Side-chain replacements in a nanobody against a DUF4242 protein

The target was a DUF4242 domain-containing protein from an unclassified Mesorhizobium.

Target sequence: MQKYIIERAIPKVGTFEREQLREASRVSNTVLAELGPEIQWVESFVAEDKTFCVYLAKDEEIIQRHAKMSGFPATKITQVKRLFDPTTAHAGA

Starting nanobody (VHH), numbered sequentially along the chain: QVQLQESGGGLVQPGGSLRLSCAASGTDFSENLVGWYRQAPGKERELVASIFANGYTLYAESVEGRFTISRDNVKNTLYLQMNSLKPEDTAMYYCRDYSTSSWGQGTQVTVSS

Every statement about binding here is a prediction drawn from a modeled interface, with structures and outcomes alike computed rather than measured.

1. The replacement L33I, in the binder's CDR1, ranked far worse than the starting design, which served as the reference. Leucine had rested against target E23 and V27 while its backbone hydrogen-bonded to E23. Isoleucine kept the packing but not the hydrogen bond, and binder Y56 no longer packed against target P11. Since the side chains are isomers, the cost probably arose from shape, although these modest changes did not fully explain its size.

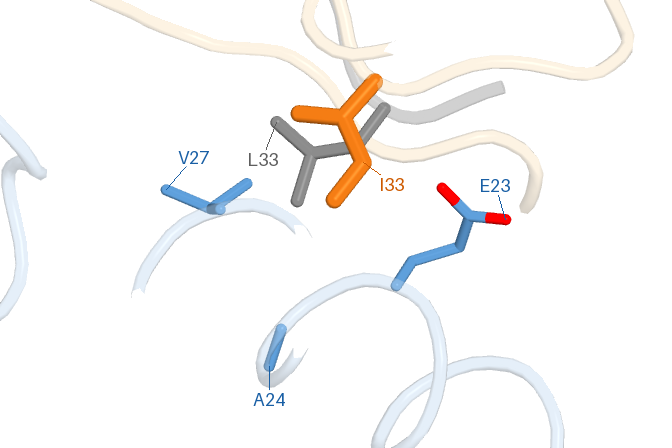
L33I beside target E23, A24 and V27, with the old side chain in gray, the new one in orange and target residues in blue. Only one of the repeated predictions is pictured each time, with dashes for its possible hydrogen bonds; the text follows the consensus of the predictions, so the two can differ.

2. In CDR3, Y98R was predicted to destabilize the complex severely. The tyrosine had lain against V27 on a target helix, whereas the arginine design could not be placed reliably on the target. A flexible, charged side chain was plausibly a poor substitute for a flat ring next to a nonpolar valine.

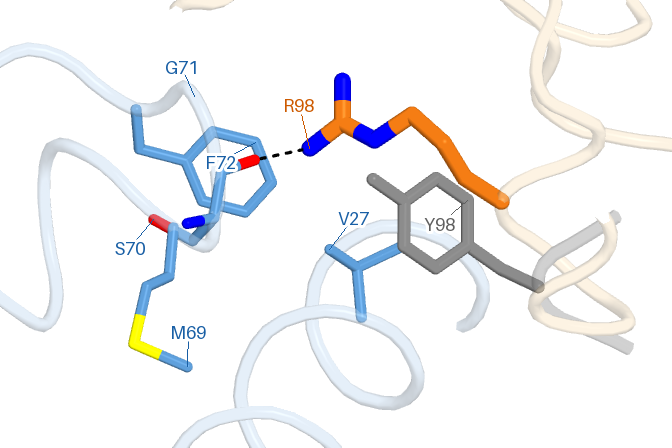
Y98R with target V27, M69, S70, G71 and F72.

3. With N54P in CDR2, predicted binding was greatly reduced. Asparagine had packed against target Q20, and no dependable arrangement emerged with proline. Proline restricts the backbone and lacks an amide hydrogen, so it may have disturbed the loop that also presented binder F52 and Y56.

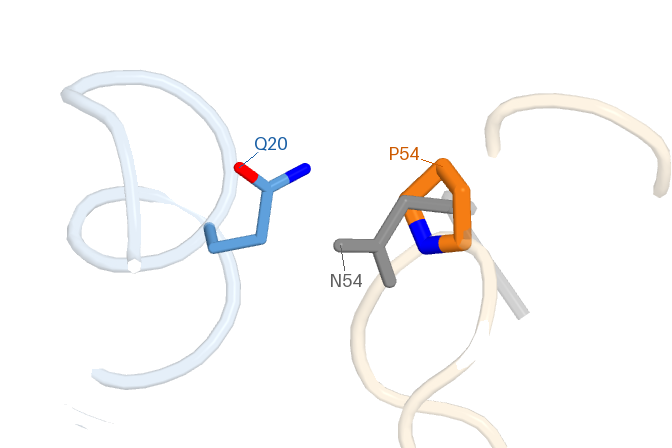
N54P laid onto the reference pose, near target Q20.

4. Y56F, also in CDR2, ranked far below the reference. Tyrosine had contacted the target loop residues I10, P11 and F16 and hydrogen-bonded to the backbone of P11. The new design's position on the target was uncertain. Because phenylalanine lacks only the hydroxyl, the result suggested that this group's hydrogen bond helped anchor the ring.

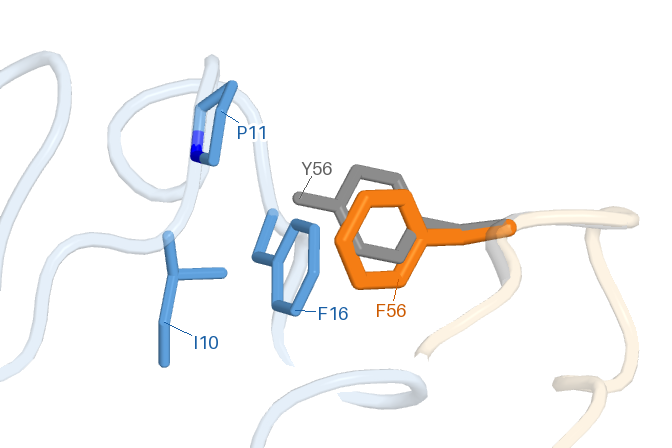
Y56F superimposed on the reference pose, with target I10, P11 and F16.

5. The CDR2 replacement L58R was predicted to be highly damaging. Leucine had made a hydrophobic contact with target F72, and the arginine design gave no trustworthy pose for comparison. One likely difficulty was bringing a long, strongly hydrated side chain into a site where leucine could shed water cheaply.

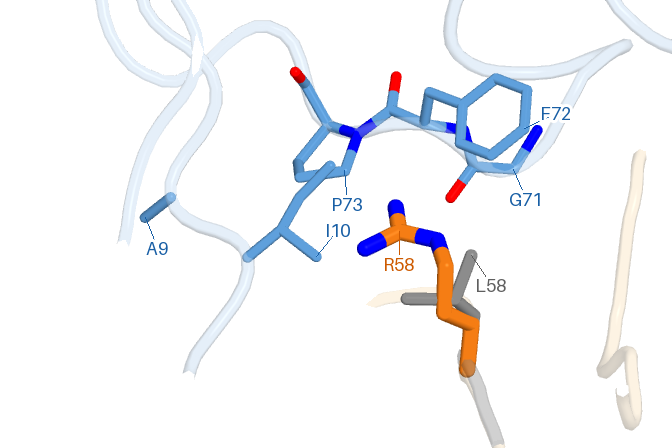
L58R laid onto the reference pose, among target A9, I10, G71, F72 and P73.

6. Back in CDR1, L33F underperformed in silico by a wide margin. Leucine had fitted against target E23 and V27, but with phenylalanine the binding geometry was unresolved. The space beside this helix may have been too tight for a larger, rigid ring.

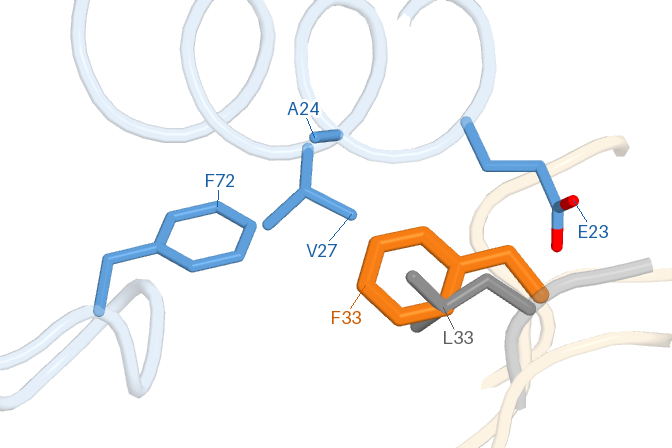
L33F overlaid on the reference pose, with target E23, A24, V27 and F72.

7. A53S, in CDR2, ranked better than the reference. Alanine had engaged target E23 through a backbone hydrogen bond. Serine preserved that bond and added side-chain hydrogen bonds to target Q20 and E23, which lie about a helical turn apart. The hydroxyl apparently gave this polar patch a partner while adding very little bulk. The replacement was carried forward, and this design became the reference.

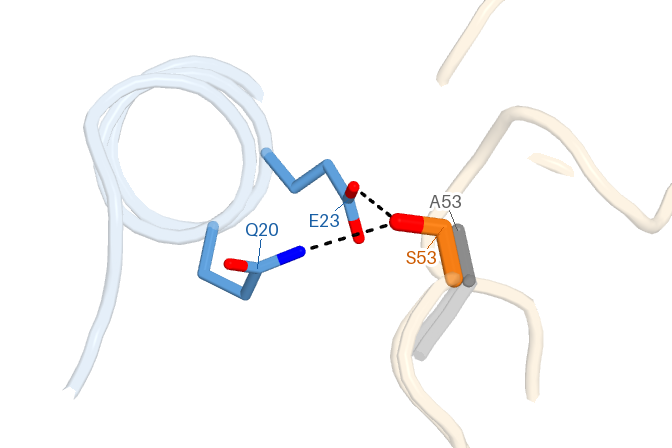
A53S with target Q20 and E23.

8. Predicted binding fell sharply with F52G in CDR2. The phenylalanine had spanned target F16, Q20, E23 and A24, linking a loop to the neighboring helix. With glycine, the nanobody found no convincing placement. Removing the ring presumably emptied a well-filled part of the interface, and glycine's flexibility may also have loosened CDR2.

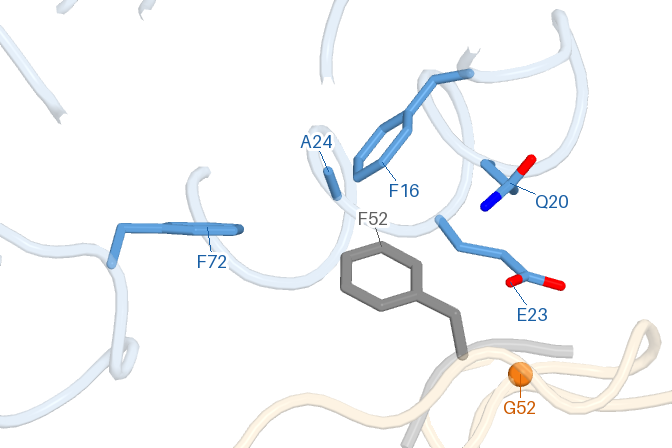
F52G with target F16, Q20, E23, A24 and F72.

9. The design carrying Y98Q in CDR3 ranked worse. In the reference, tyrosine lay against both V27 and T30 of the target, while glutamine reached only V27. A narrow side chain ending in a polar amide probably covered that surface less effectively than an aromatic ring.

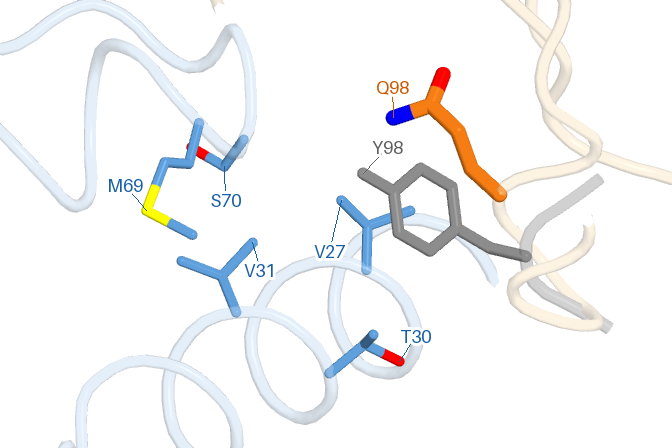
Y98Q with target V27, T30, V31, M69 and S70.

10. Y56L in CDR2 was predicted to destabilize the complex. Leucine stayed against target F16 but gave up tyrosine's packing with I10 and P11, along with the hydrogen bond to the P11 backbone. Hydrophobic character thus seemed to do only part of the job, leaving the position short of reach and without a polar tip.

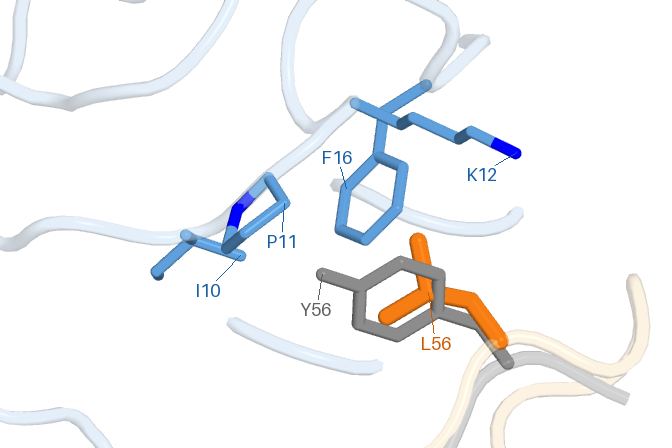
Y56L with target I10, P11, K12 and F16.

11. S53H, in CDR2, ranked far worse than the reference. Serine had hydrogen-bonded to target Q20 and E23, whereas the histidine complex was too uncertain for its contacts to be read. Histidine can form hydrogen bonds too, so the likelier problem was fitting its ring where alanine and serine had sat.

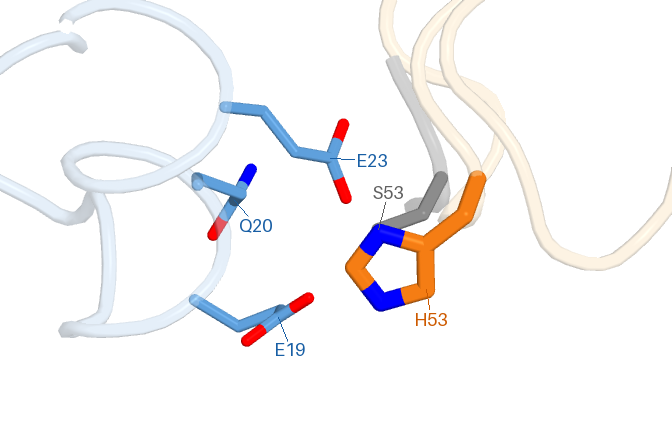
S53H with target E19, Q20 and E23.

12. The CDR1 replacement N32A left predicted binding essentially unchanged. Asparagine had only grazed target E23 and R26, and alanine remained in marginal contact with E23. The amide appeared to contribute little at this edge of the interface. With no gain, the reference kept N32.

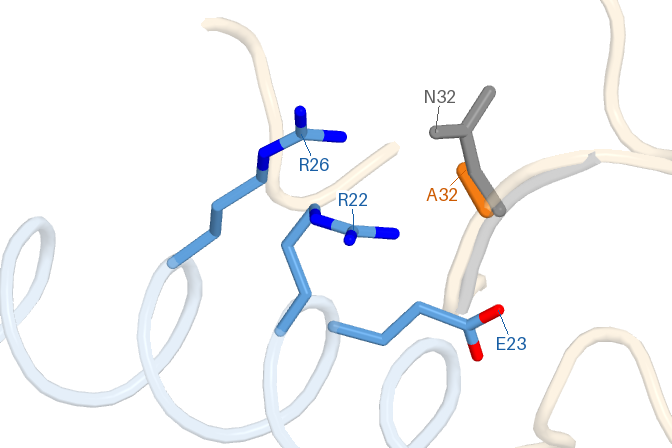
N32A with target R22, E23 and R26.

13. Y56D in CDR2 was predicted to be very damaging. Aspartate only brushed target F16, and tyrosine's packing with I10 and P11 and its hydrogen bond were gone. Nearby, binder F52 lost its contact with target A24, and binder S53 its hydrogen bond to target Q20. A short carboxylate cannot donate a hydrogen bond to a backbone carbonyl, and it probably suited the nonpolar side chains of this loop poorly as well.

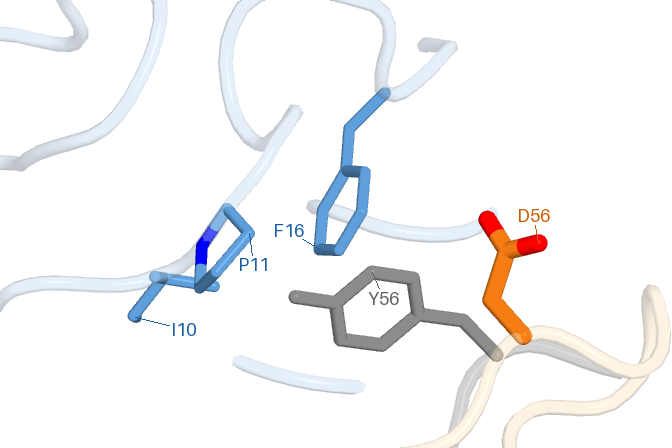
Y56D with target I10, P11 and F16.

14. N54F, in the same binder loop, underperformed the reference in silico. Where asparagine had touched only target Q20, phenylalanine spread over F16, Q20 and E23. However, binder F52 lost its contacts with target F16 and Q20 while picking up F72, and binder S53 stopped hydrogen-bonding to Q20. The new ring seemed to compete for surface that F52 already covered, a reminder that contacts gained at one position can come at a neighbor's expense.

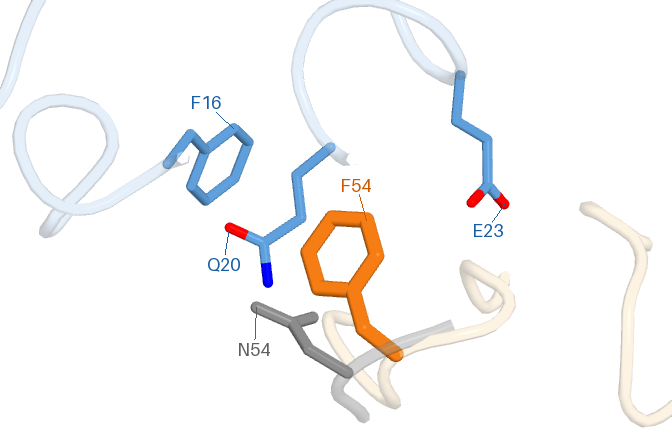
N54F with target F16, Q20 and E23.

15. With S53R in CDR2, the design ranked far worse. The backbone hydrogen bond to target E23 survived, but serine's side-chain bonds to Q20 and E23 disappeared, and arginine formed no salt bridge with the glutamate. As with histidine, the side chain was probably too large for the site. An opposite charge nearby is of little use unless the geometry lets the groups meet.

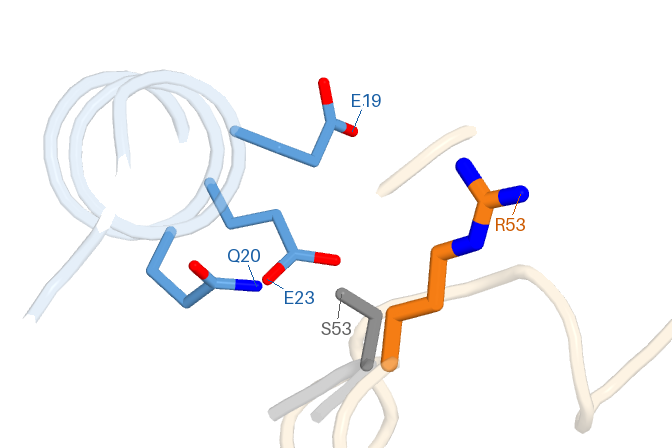
S53R with target E19, Q20 and E23.

16. F52W in CDR2 reduced predicted binding. Tryptophan retained the contacts with target F16, Q20, E23 and A24 and added F72, but the salt bridge between binder R96 and target E34 was lost. The larger ring may have shifted how the nanobody sat, trading an interaction in CDR3 for extra local packing.

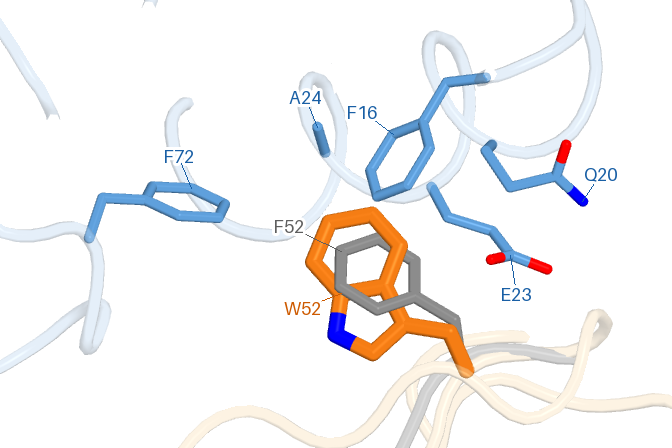
F52W with target F16, Q20, E23, A24 and F72.

17. Y98F in CDR3 outperformed the reference in silico. Phenylalanine remained against target V27 and lost tyrosine's contact with T30, so the contacts alone did not explain the gain. The hydroxyl had made no hydrogen bond to the target, and removing it may have lowered the cost of burying the ring. That reading also fitted the poorer results with polar glutamine and arginine. This design, carrying both A53S and Y98F, became the reference.

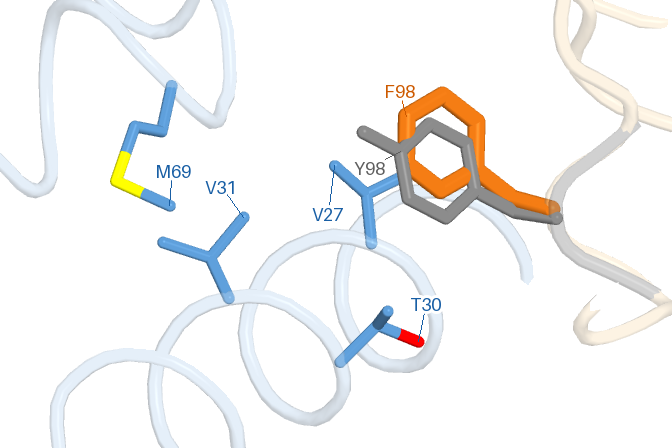
Y98F with target V27, T30, V31 and M69.

18. N54S in CDR2 was predicted to be tolerated, ranking about level with the reference. Serine packed against target Q20 as asparagine had and also hydrogen-bonded to it, while binder S53 lost its own bond to Q20. The glutamine had in effect changed partners, which may explain the lack of a net gain. The replacement was not carried forward.

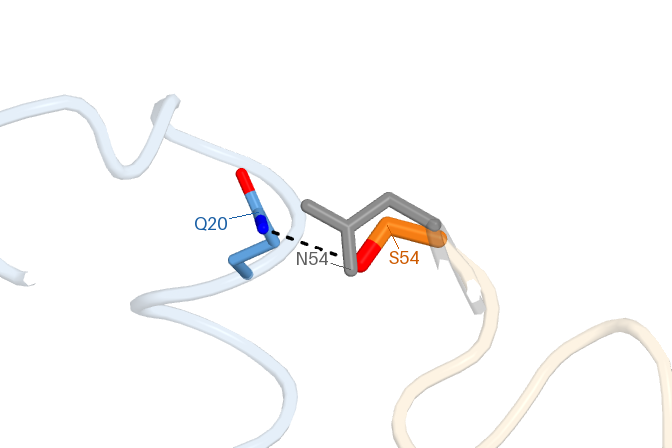
N54S with target Q20.

19. The CDR1 replacement L33V ranked about the same as the reference. Valine, like leucine, lay against target E23 and V27, and binder S53 lost its hydrogen bond to target Q20 at no evident cost. Valine branches next to the backbone just as isoleucine does, so branching alone could not account for the L33I result. The comparisons also used different references, and in this one L33 already lacked its backbone hydrogen bond to E23. Leucine was retained.

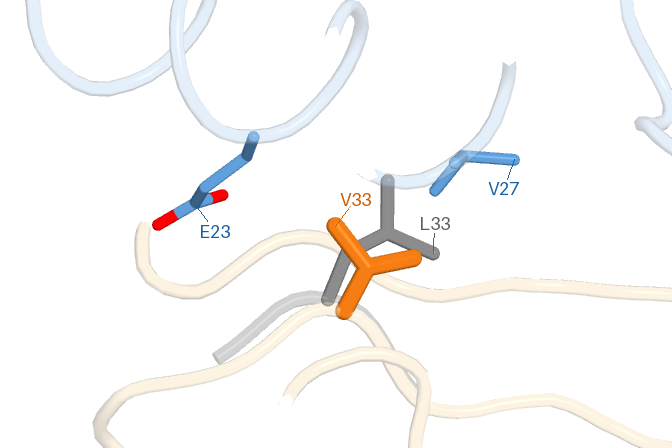
L33V with target E23 and V27.

The best design overall combined A53S and Y98F. It ranked far better than the starting nanobody, and its interface was predicted with confidence.

Final sequence: QVQLQESGGGLVQPGGSLRLSCAASGTDFSENLVGWYRQAPGKERELVASIFSNGYTLYAESVEGRFTISRDNVKNTLYLQMNSLKPEDTAMYYCRDFSTSSWGQGTQVTVSS

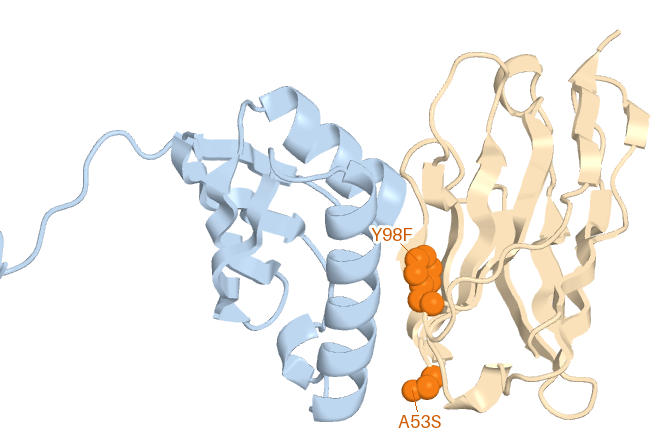
The whole final complex, with the target in pale blue, the binder in pale orange and the side chains introduced by A53S and Y98F as orange spheres.

Against this target, the predictions favored a closely fitted CDR2. Binder position 52 did best with phenylalanine, lying across target F16, Q20, E23, A24 and F72. Position 53 favored serine, small enough to fit and able to hydrogen-bond to target E23 and Q20, although the bond to Q20 appeared dispensable. Position 54 accepted a small polar residue, either asparagine or serine. Position 56 called for tyrosine, with its ring against target I10, P11 and F16 and its hydroxyl at the P11 backbone, while leucine at position 58 supplied a nonpolar partner for target F72.

Around target V27, the predictions favored leucine or valine at binder position 33 and the nonpolar ring of phenylalanine at 98. The final interface also included salt bridges from binder R96 to target E34 and from binder E44 to target R65, with framework residues Y37, E46 and L47 meeting the target stretch from K68 to G71. Those binder positions were never replaced, so their preferences remained untested.

The changes to avoid, on these predictions, were added bulk at binder positions 33, 52, 53 and 54, isoleucine at 33, proline at 54, and loss of the ring at 52 or the hydroxyl at 56. Every charged replacement tried, at 53, 56, 58 and 98, ranked far worse. The predicted gains came from adding a hydroxyl where the target offered polar partners and removing one where it had none.